User: How can a nanobody grip a site where greasy side chains and prolines lie among charged groups and exposed backbone? The target is a Streptomyces DNA primase/polymerase bifunctional N-terminal domain-containing protein.

Target sequence: MSPVPLAAARSADGSDWVPHHGTHRVTKVGVWWDIVRVSGELGIAALQALRQRTECPIGPVAADPDGFGGPRLYFFVPPGTADHWDVFGTTALGPAFYVVVPDAACVQPPGPHWAVSPDAGRILTCPRALREAVKAAMRFP

Starting nanobody: DVQLQASGGGSVQAGGSLRLSCVASQNLNTFFIFGWYRQVPGSQRERVALIAGDYTKYAGSVEGRFTISRDNAKNSIYLQMNNLKPEDSAVYYCRAANSDGYWGQGTQVTVSS

The predicted pose of the binder on its target:
Amino acid sequence: MSPVPLAAARSADGSDWVPHHGTHRVTKVGVWWDIVRVSGELGIAALQALRQRTECPIGPVAADPDGFGGPRLYFFVPPGTADHWDVFGTTALGPAFYVVVPDAACVQPPGPHWAVSPDAGRILTCPRALREAVKAAMRFP
Amino acid sequence: DVQLQASGGGSVQAGGSLRLSCVASQNLNTFFIFGWYRQVPGSQRERVALIAGDYTKYAGSVEGRFTISRDNAKNSIYLQMNNLKPEDSAVYYCRAANSDGYWGQGTQVTVSS
């Protein structure tokens, strides 16, 4: 893949769940993160609500404009979140599932892409903050 | 930064048609979802139609009468409104969203009996 020094190639290549090779990766949920899947319209409103919270970093959010039954956003949250997720109208995915993780370079349509790209620290969205943001978005979709 | 310019409103008699246009200041392919919304004074803004890729969705009150579409070459989103009713009178706003959401300034539609 990359001719660069091994340190840079290893951090991009071997121990990290974000693909860098121009191809999306089907990845098992529950290893590095769980997923909260939200409809595209509600998900964008929820992301906006998260951004209005000045004290909370936002973890990765993947977007799929072509999902069955309409567009979807996928919020990356700590492992175990699916066991306790209780927001009606949204879907929490845990270890029984696989999701498509977009290649790092894919940051706009068409196809799966990052609405919020993973940062170097791989910070994930706090489930409490996401729950509050989704509930706020449901009042004002 | 992103600008959406809505136009095409006006006054028509019930049963008439109008086509609203919304021109974006950047390539439409950079947005995930587009929509048209409407608002009457004193009420919340109501979703009318949305489009994402090949997916479209309409409010029940306009389904079969309104059609949302896009033209990438003109950086434009349209709302074709047929068989208009007085209840359709409102200010219509276009929206485009990626990780952020953007609104046009609105265009007035008035439908007379």
């Amino acid at each position: 893949m990359s001719p660069v020094p091994l340190a840079a190639a290893r951090s991009a290549d071997g121990s990290d769940w974000v693909p860098h090779h121009g191809t999306h990766r089907v990845t098992k949920v529950g290893v590095w993160w769980d997923i909260v899947r939200v409809s595209g319209e509600l998900g964008i409103a929820a992301l906006q609500a998260l951004r209005q919270r000045t004290e909370c970093p936002i973890g990765p959010v993947a977007a799929d404009p072509d999902g069955f039954g309409g567009p979807r956003l996928y919020f990356f949250v700590p492992p175990g979140t699916a066991d306790h997720w209780d927001v009606f109208g949204t879907t929490a995915l845990g270890p029984a599932f696989y999701v498509v993780v977009p290649d790092a370079a894919c940051v706009q349509p068409p196809g799966p892409h990052w609405a919020v790209s993973p940062d170097a620290g791989r910070i994930l969205t706090c489930p409490r903050a996401l729950r509050e943001a989704v509930k706020a978005a449901m009042r004002f979709p | 930064d992103v600008q959406l310019q809505a136009s095409g409103g006006g006054s028509v008699q019930a049963g008439g048609s109008l086509r609203l246009s919304c021109v974006a200041s950047q390539n439409l392919n950079t947005f995930f979802i587009f929509g048209w919304y409407r608002q009457v004074p004193g009420s919340q803004r109501e979703r009318v139609a949305l489009i994402a890729g090949d997916y479209t969705k309409y409010a029940g009150s306009v389904e079969g009468r309104f059609t949302i579409s896009r033209d990438n070459a003109k950086n434009s989103i349209y709302l074709q409104m047929n068989n208009l009713k007085p209840e359709d009178s409102a200010v219509y706003y276009c929206r485009a969203a990626n990780s952020d959401g953007y609104w046009g300034q609105g265009t007035q539609v008035t439908v007379s009996s």

Model: It has to cover nonpolar surface while leaving polar groups with partners. Initially, binder F32 sits among target residues including I44, P65 and L73, and binder Y55 lies along the target's G69 to P71 loop. Binder R47 and D100 form salt bridges with target E41 and R51, respectively. Numbering runs sequentially along each chain, without an antibody scheme. All structures and outcomes here are computed, not measured in an assay.

User: What does N29→H in CDR1 do to predicted binding?

Model: Nothing notable; predicted binding holds steady. Both side chains only graze target Q108 and P109. The starting design remains the incumbent, the best so far.

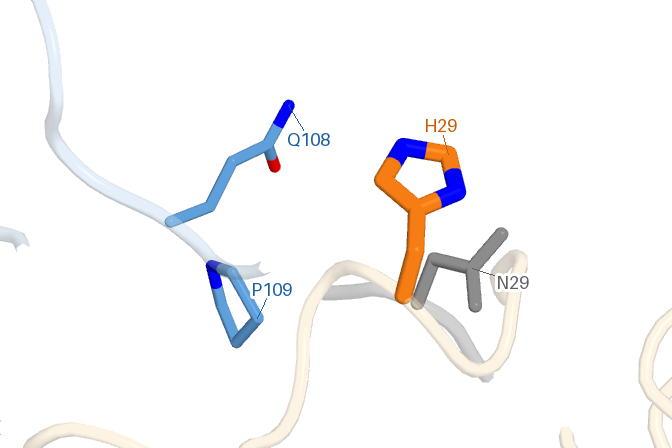
N29→H beside target Q108 and P109, with the old side chain gray, the new one orange and target residues blue. Dashes in these pictures mark polar contacts in a single prediction; only those that persist from model to model count as bonds in the text.

User: True or false: A97→H, N98→M, S99→M and D100→L together in CDR3 would favor modelled binding.

Model: False; they are predicted to disfavor it. They remove the side chains that hydrogen-bond (S99) and form a salt bridge (D100) with target R51. That may matter, but the variant cannot be placed reliably, and no single mutation can be blamed.

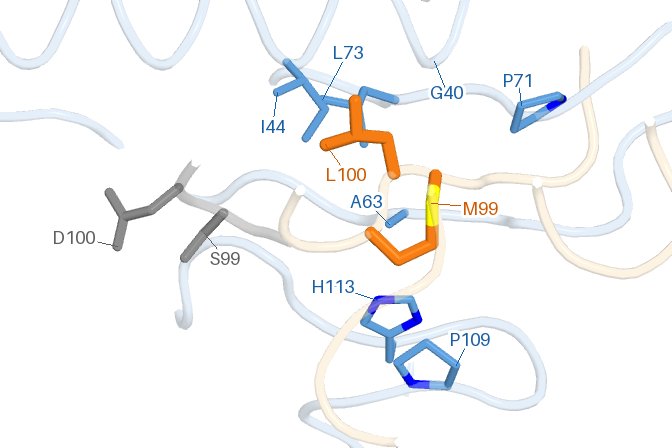
S99→M and D100→L laid onto the earlier pose, with target residues including I44, P71 and L73.

User: Could I33→M in CDR1 give a tighter predicted hold?

Model: Yes, the computed hold is tighter. Isoleucine only skims target G40, E41 and P71, whereas methionine rests against G40, E41 and I44, probably because its flexible, unbranched chain reaches farther. Binder A97 also settles against target I44. This variant becomes the incumbent.

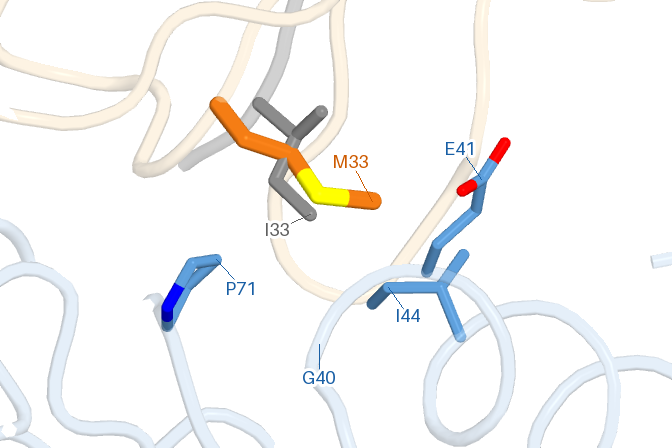
I33→M with target G40, E41, I44 and P71.

User: Does F31→Y retain, exceed or fall short of the incumbent's expected binding?

Model: It is expected to retain it. Either CDR1 ring just brushes target P109, and the added hydroxyl finds no evident partner. The incumbent stays.

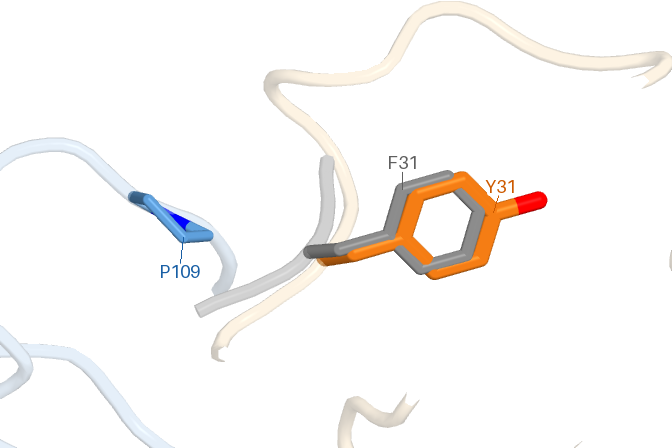
F31→Y beside target P109.

User: Is predicted binding lost with T30→K, F32→Y, A97→G and G101→S?

Model: Yes, predicted binding declines steeply, and no dependable pose emerges. In the incumbent, binder F32 occupies a largely nonpolar pocket and A97 meets target I44, while binder T30 and G101 are peripheral. A buried hydroxyl or a lost methyl could hurt, but these effects are not separated here.

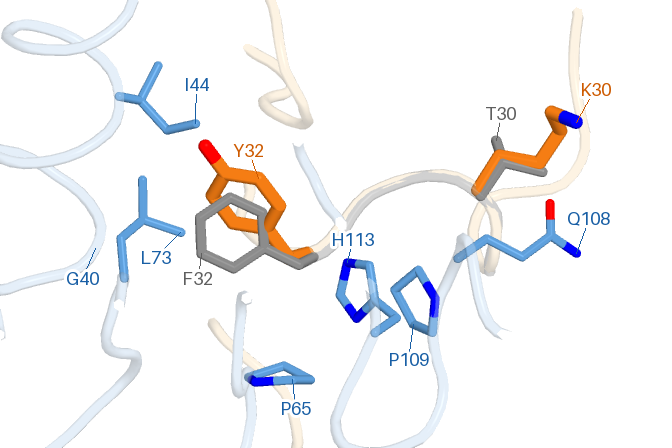
F32→Y and T30→K laid onto the earlier pose, with target residues including I44, L73, Q108 and P109.

User: Frankly, is Y55→K in CDR2 bad news for modelled binding?

Model: Yes, modelled binding suffers badly. Tyrosine lies against target G69, G70 and P71, and the lysine variant has no trustworthy placement. Glycine and proline offer a surface that plausibly suits a flat ring better than a flexible, charged chain.

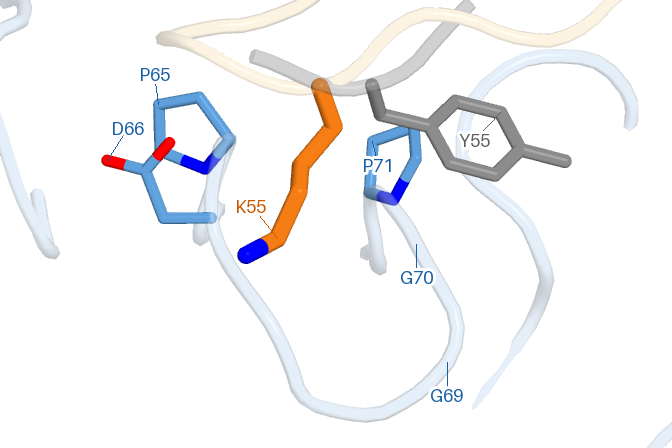
Y55→K with target P65, D66, G69, G70 and P71.

User: What do Y55→P and D100→G do to predicted binding?

Model: They are predicted to weaken it. The binder gives up both the ring on the target's glycine-rich loop and the salt bridge to target R51, and proline may also distort CDR2. With the pose uncertain, each mutation's share is unknown.

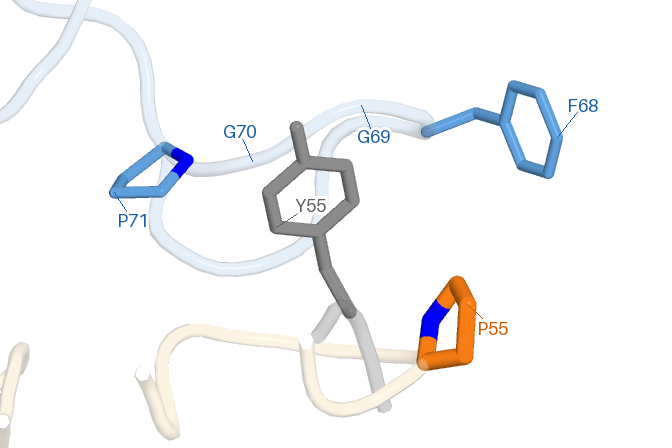
Y55→P with target F68, G69, G70 and P71.

User: True or false: F32→S with N98→D would favor computed binding.

Model: False; the pair is predicted to disfavor it strongly. Serine is probably too small and polar to replace phenylalanine against target I44, P65 and L73. Binder N98 only grazes target I44, though a charge there could also cost something. No reliable pose settles the question.

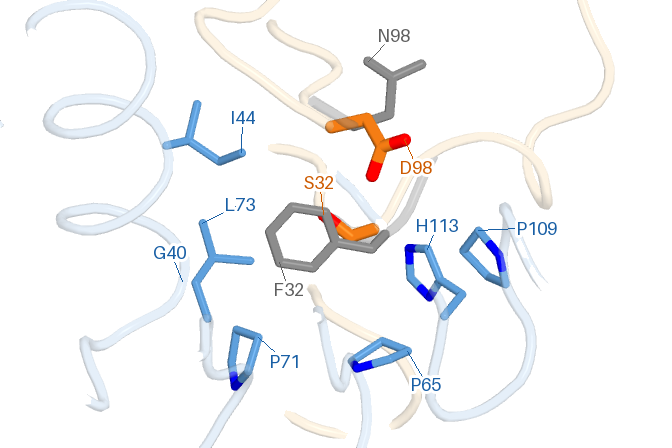
F32→S and N98→D laid onto the earlier pose, with target residues including I44, P65 and L73.

User: Could T30→K alone tighten the predicted hold?

Model: No, the predicted hold stays similar. Both residues make only glancing contact with target Q108 and P109, so this mutation alone is unlikely to explain the decline of the earlier variant containing it. The incumbent still carries only I33→M.

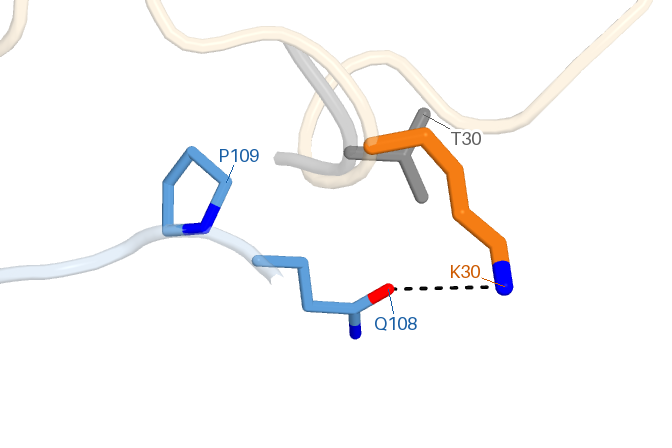
T30→K beside target Q108 and P109.

User: Does N29→H with A52→S retain, exceed or fall short of the incumbent's modelled binding?

Model: It exceeds it in the prediction and becomes the incumbent. In CDR2, serine keeps alanine's contact with target P71 and adds a hydrogen bond to the backbone of target P65. Binder H29 remains marginal and is neutral alone in the starting design, so the hydroxyl is the likelier cause.

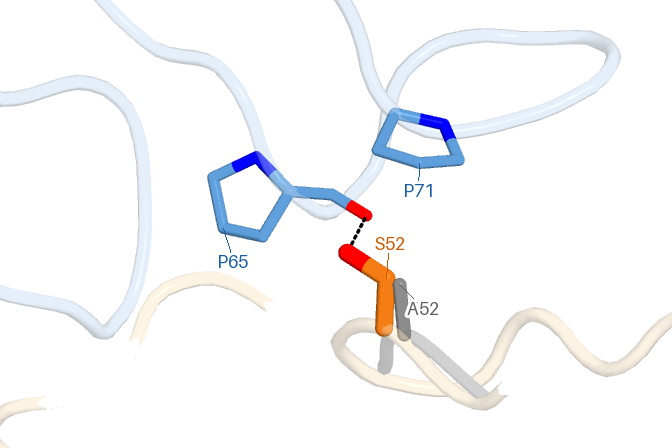
A52→S with target P65 and P71.

User: Is expected binding lost with F32→Y alone?

Model: Yes, expected binding falls sharply. Phenylalanine is surrounded by target residues including I44, A63, P65, L73 and H113, and the tyrosine variant cannot be placed with confidence. The pocket apparently lacks the room or the polar partner for one added hydroxyl.

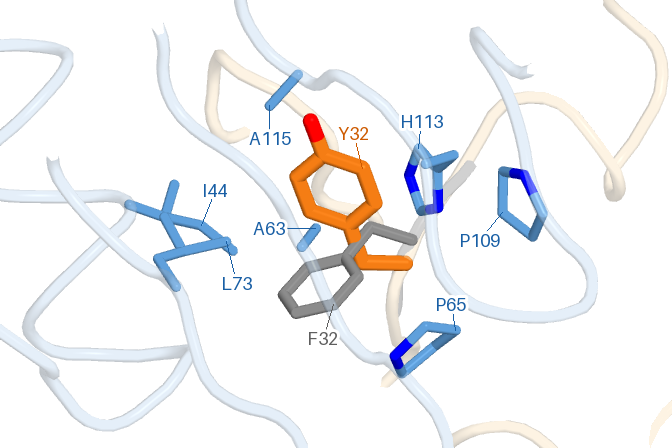
F32→Y with target residues including I44, A63, L73 and H113.

User: Are F31→L, F32→I, M33→N and G101→Y bad news for predicted binding?

Model: Yes, predicted binding suffers greatly, leaving no credible pose. Binder F31 and G101 hardly meet the target, but F32 fills the pocket and M33 lies against the target helix bearing I44. Replacing these two with a branched chain and a short amide is a plausible cause, though not an isolated one.

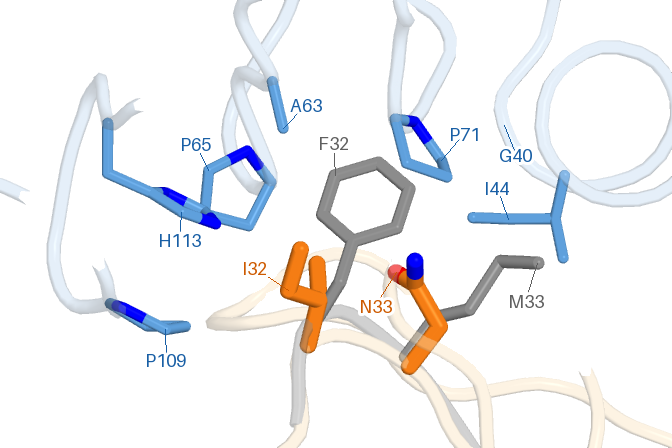
F32→I and M33→N laid onto the earlier pose, with target residues including G40, I44 and P71.

User: What do T30→R, F31→Y, T56→I and D100→G do to computed binding?

Model: They strengthen computed binding, and all four enter the incumbent. The contacts do not readily explain why. Binder positions 30 and 31 stay peripheral, 56 has no consistent contact, and G100 gives up the salt bridge to target R51. Binder F32 trades target G40 for P109, while binder D54 now sits near the like charge of target D66.

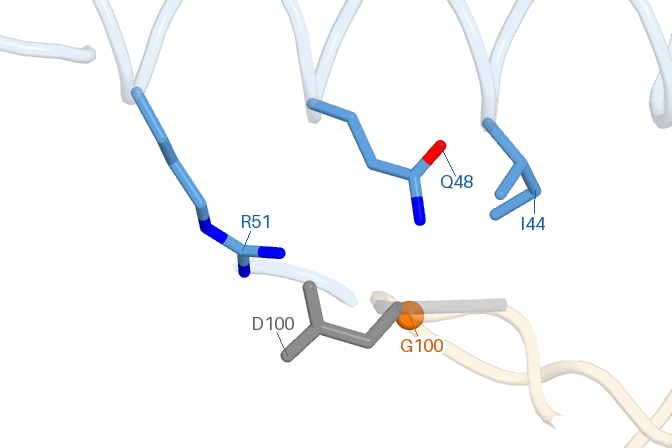
D100→G with target I44, Q48 and R51.

User: True or false: the reversion S52→A would favor predicted binding.

Model: False; it is predicted to disfavor it heavily. Alanine still meets target P71 but loses the hydrogen bond to the target's P65 backbone, and a new backbone bond from binder G101 to target Q48 does not compensate. This isolates the value of the serine hydroxyl, which stays.

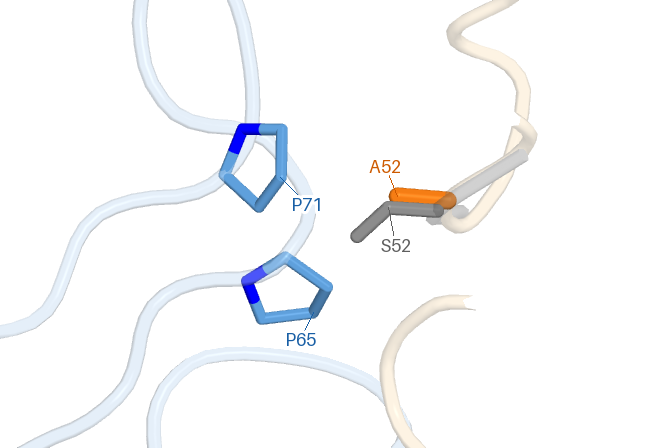
S52→A with target P65 and P71.

User: Could G53→R in CDR2 tighten the modelled hold?

Model: No, the modelled hold is far looser. Glycine only skims target P65 and D66, while arginine forms a salt bridge with D66. Binder F32 also regains target G40, and binder Q44 bonds to the target's R139 backbone. However, binder L50 leaves target E41, and hydrogen bonds go missing from binder D54 to target D66 and from binder S99 to target R51. The bulky side chain may shift the whole interface.

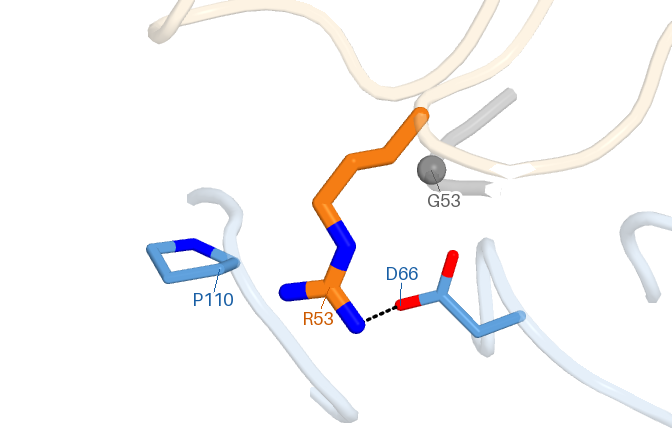
G53→R with target D66 and P110.

User: Does the variant with H29→Y, Y31→D, F32→S and G100→D retain, exceed or fall short of the incumbent's predicted binding?

Model: It is predicted to fall far short, with no dependable pose. Emptying the pocket around binder F32 is the leading suspect, as in the earlier serine variant. Still, binder H29 now rests on target Q108, and the new acids at lightly contacting positions 31 and 100 could contribute too.

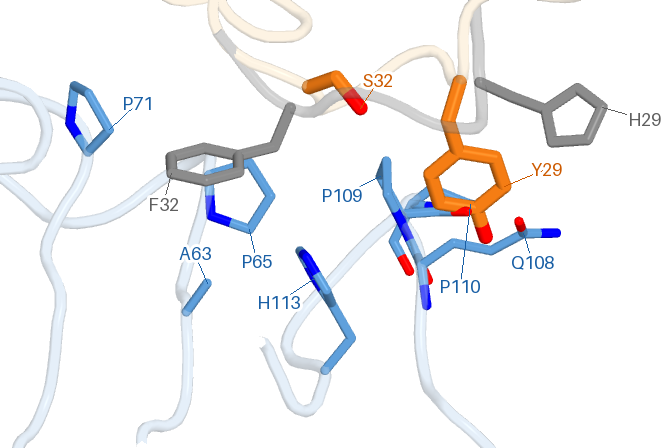
F32→S and H29→Y laid onto the earlier pose, with target residues including P65, Q108 and H113.

User: Is computed binding lost with D54→S in CDR2?

Model: No, computed binding rises, making this the incumbent. Serine keeps the backbone hydrogen bond to target D66 and adds another through its side chain. The gain probably comes from replacing repulsion between two carboxylates with a small, neutral donor.

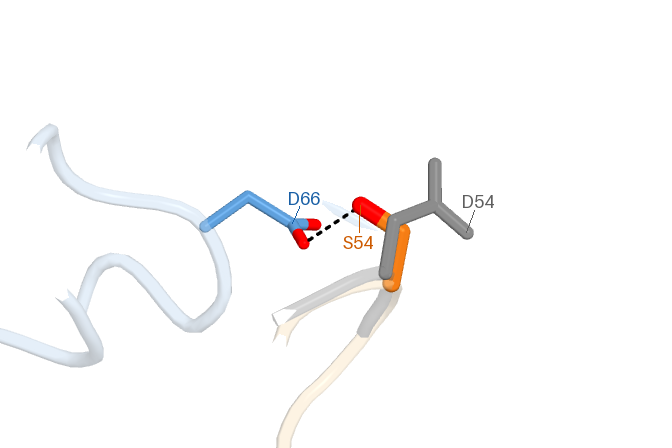
D54→S beside target D66.

User: Which design is best overall?

Model: The one carrying N29→H, T30→R, F31→Y, I33→M, A52→S, D54→S, T56→I and D100→G. It is predicted to bind far better than the start, with a confidently modelled interface.

Its sequence: DVQLQASGGGSVQAGGSLRLSCVASQNLHRYFMFGWYRQVPGSQRERVALISGSYIKYAGSVEGRFTISRDNAKNSIYLQMNNLKPEDSAVYYCRAANSGGYWGQGTQVTVSS

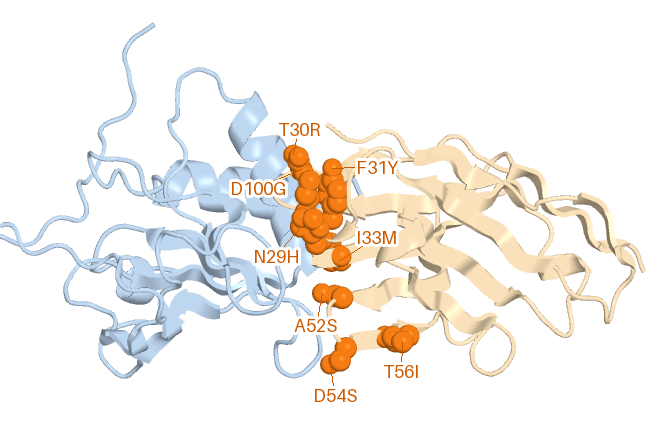
The final complex, with the target pale blue, the binder pale orange and side chains that differ from the start as orange spheres.

User: What does this target want from a binder?

Model: The predictions favor a nonpolar center edged by small hydrogen-bond donors. That means phenylalanine at binder position 32 in the pocket around target I44, P65 and L73, methionine at binder 33 against the adjoining helix, and tyrosine at 55 over the glycine-rich loop. Serines at 52 and 54 serve the target's P65 backbone and D66.

In the final model, binder framework residues Y37 and R47 also pair with target E41, and binder S99 with target R51, though none is mutated alone. Binder positions 29 to 31 tolerate the single substitutions tried, and the salt bridge from 100 is dispensable in at least one combination.

The predictions disfavor replacing binder F32, even with tyrosine, as well as losing the ring at 55 or the hydroxyl at 52. Near target D66 they favor a small neutral donor over an acid at binder 54, and glycine over arginine at 53, whose salt bridge comes with losses elsewhere.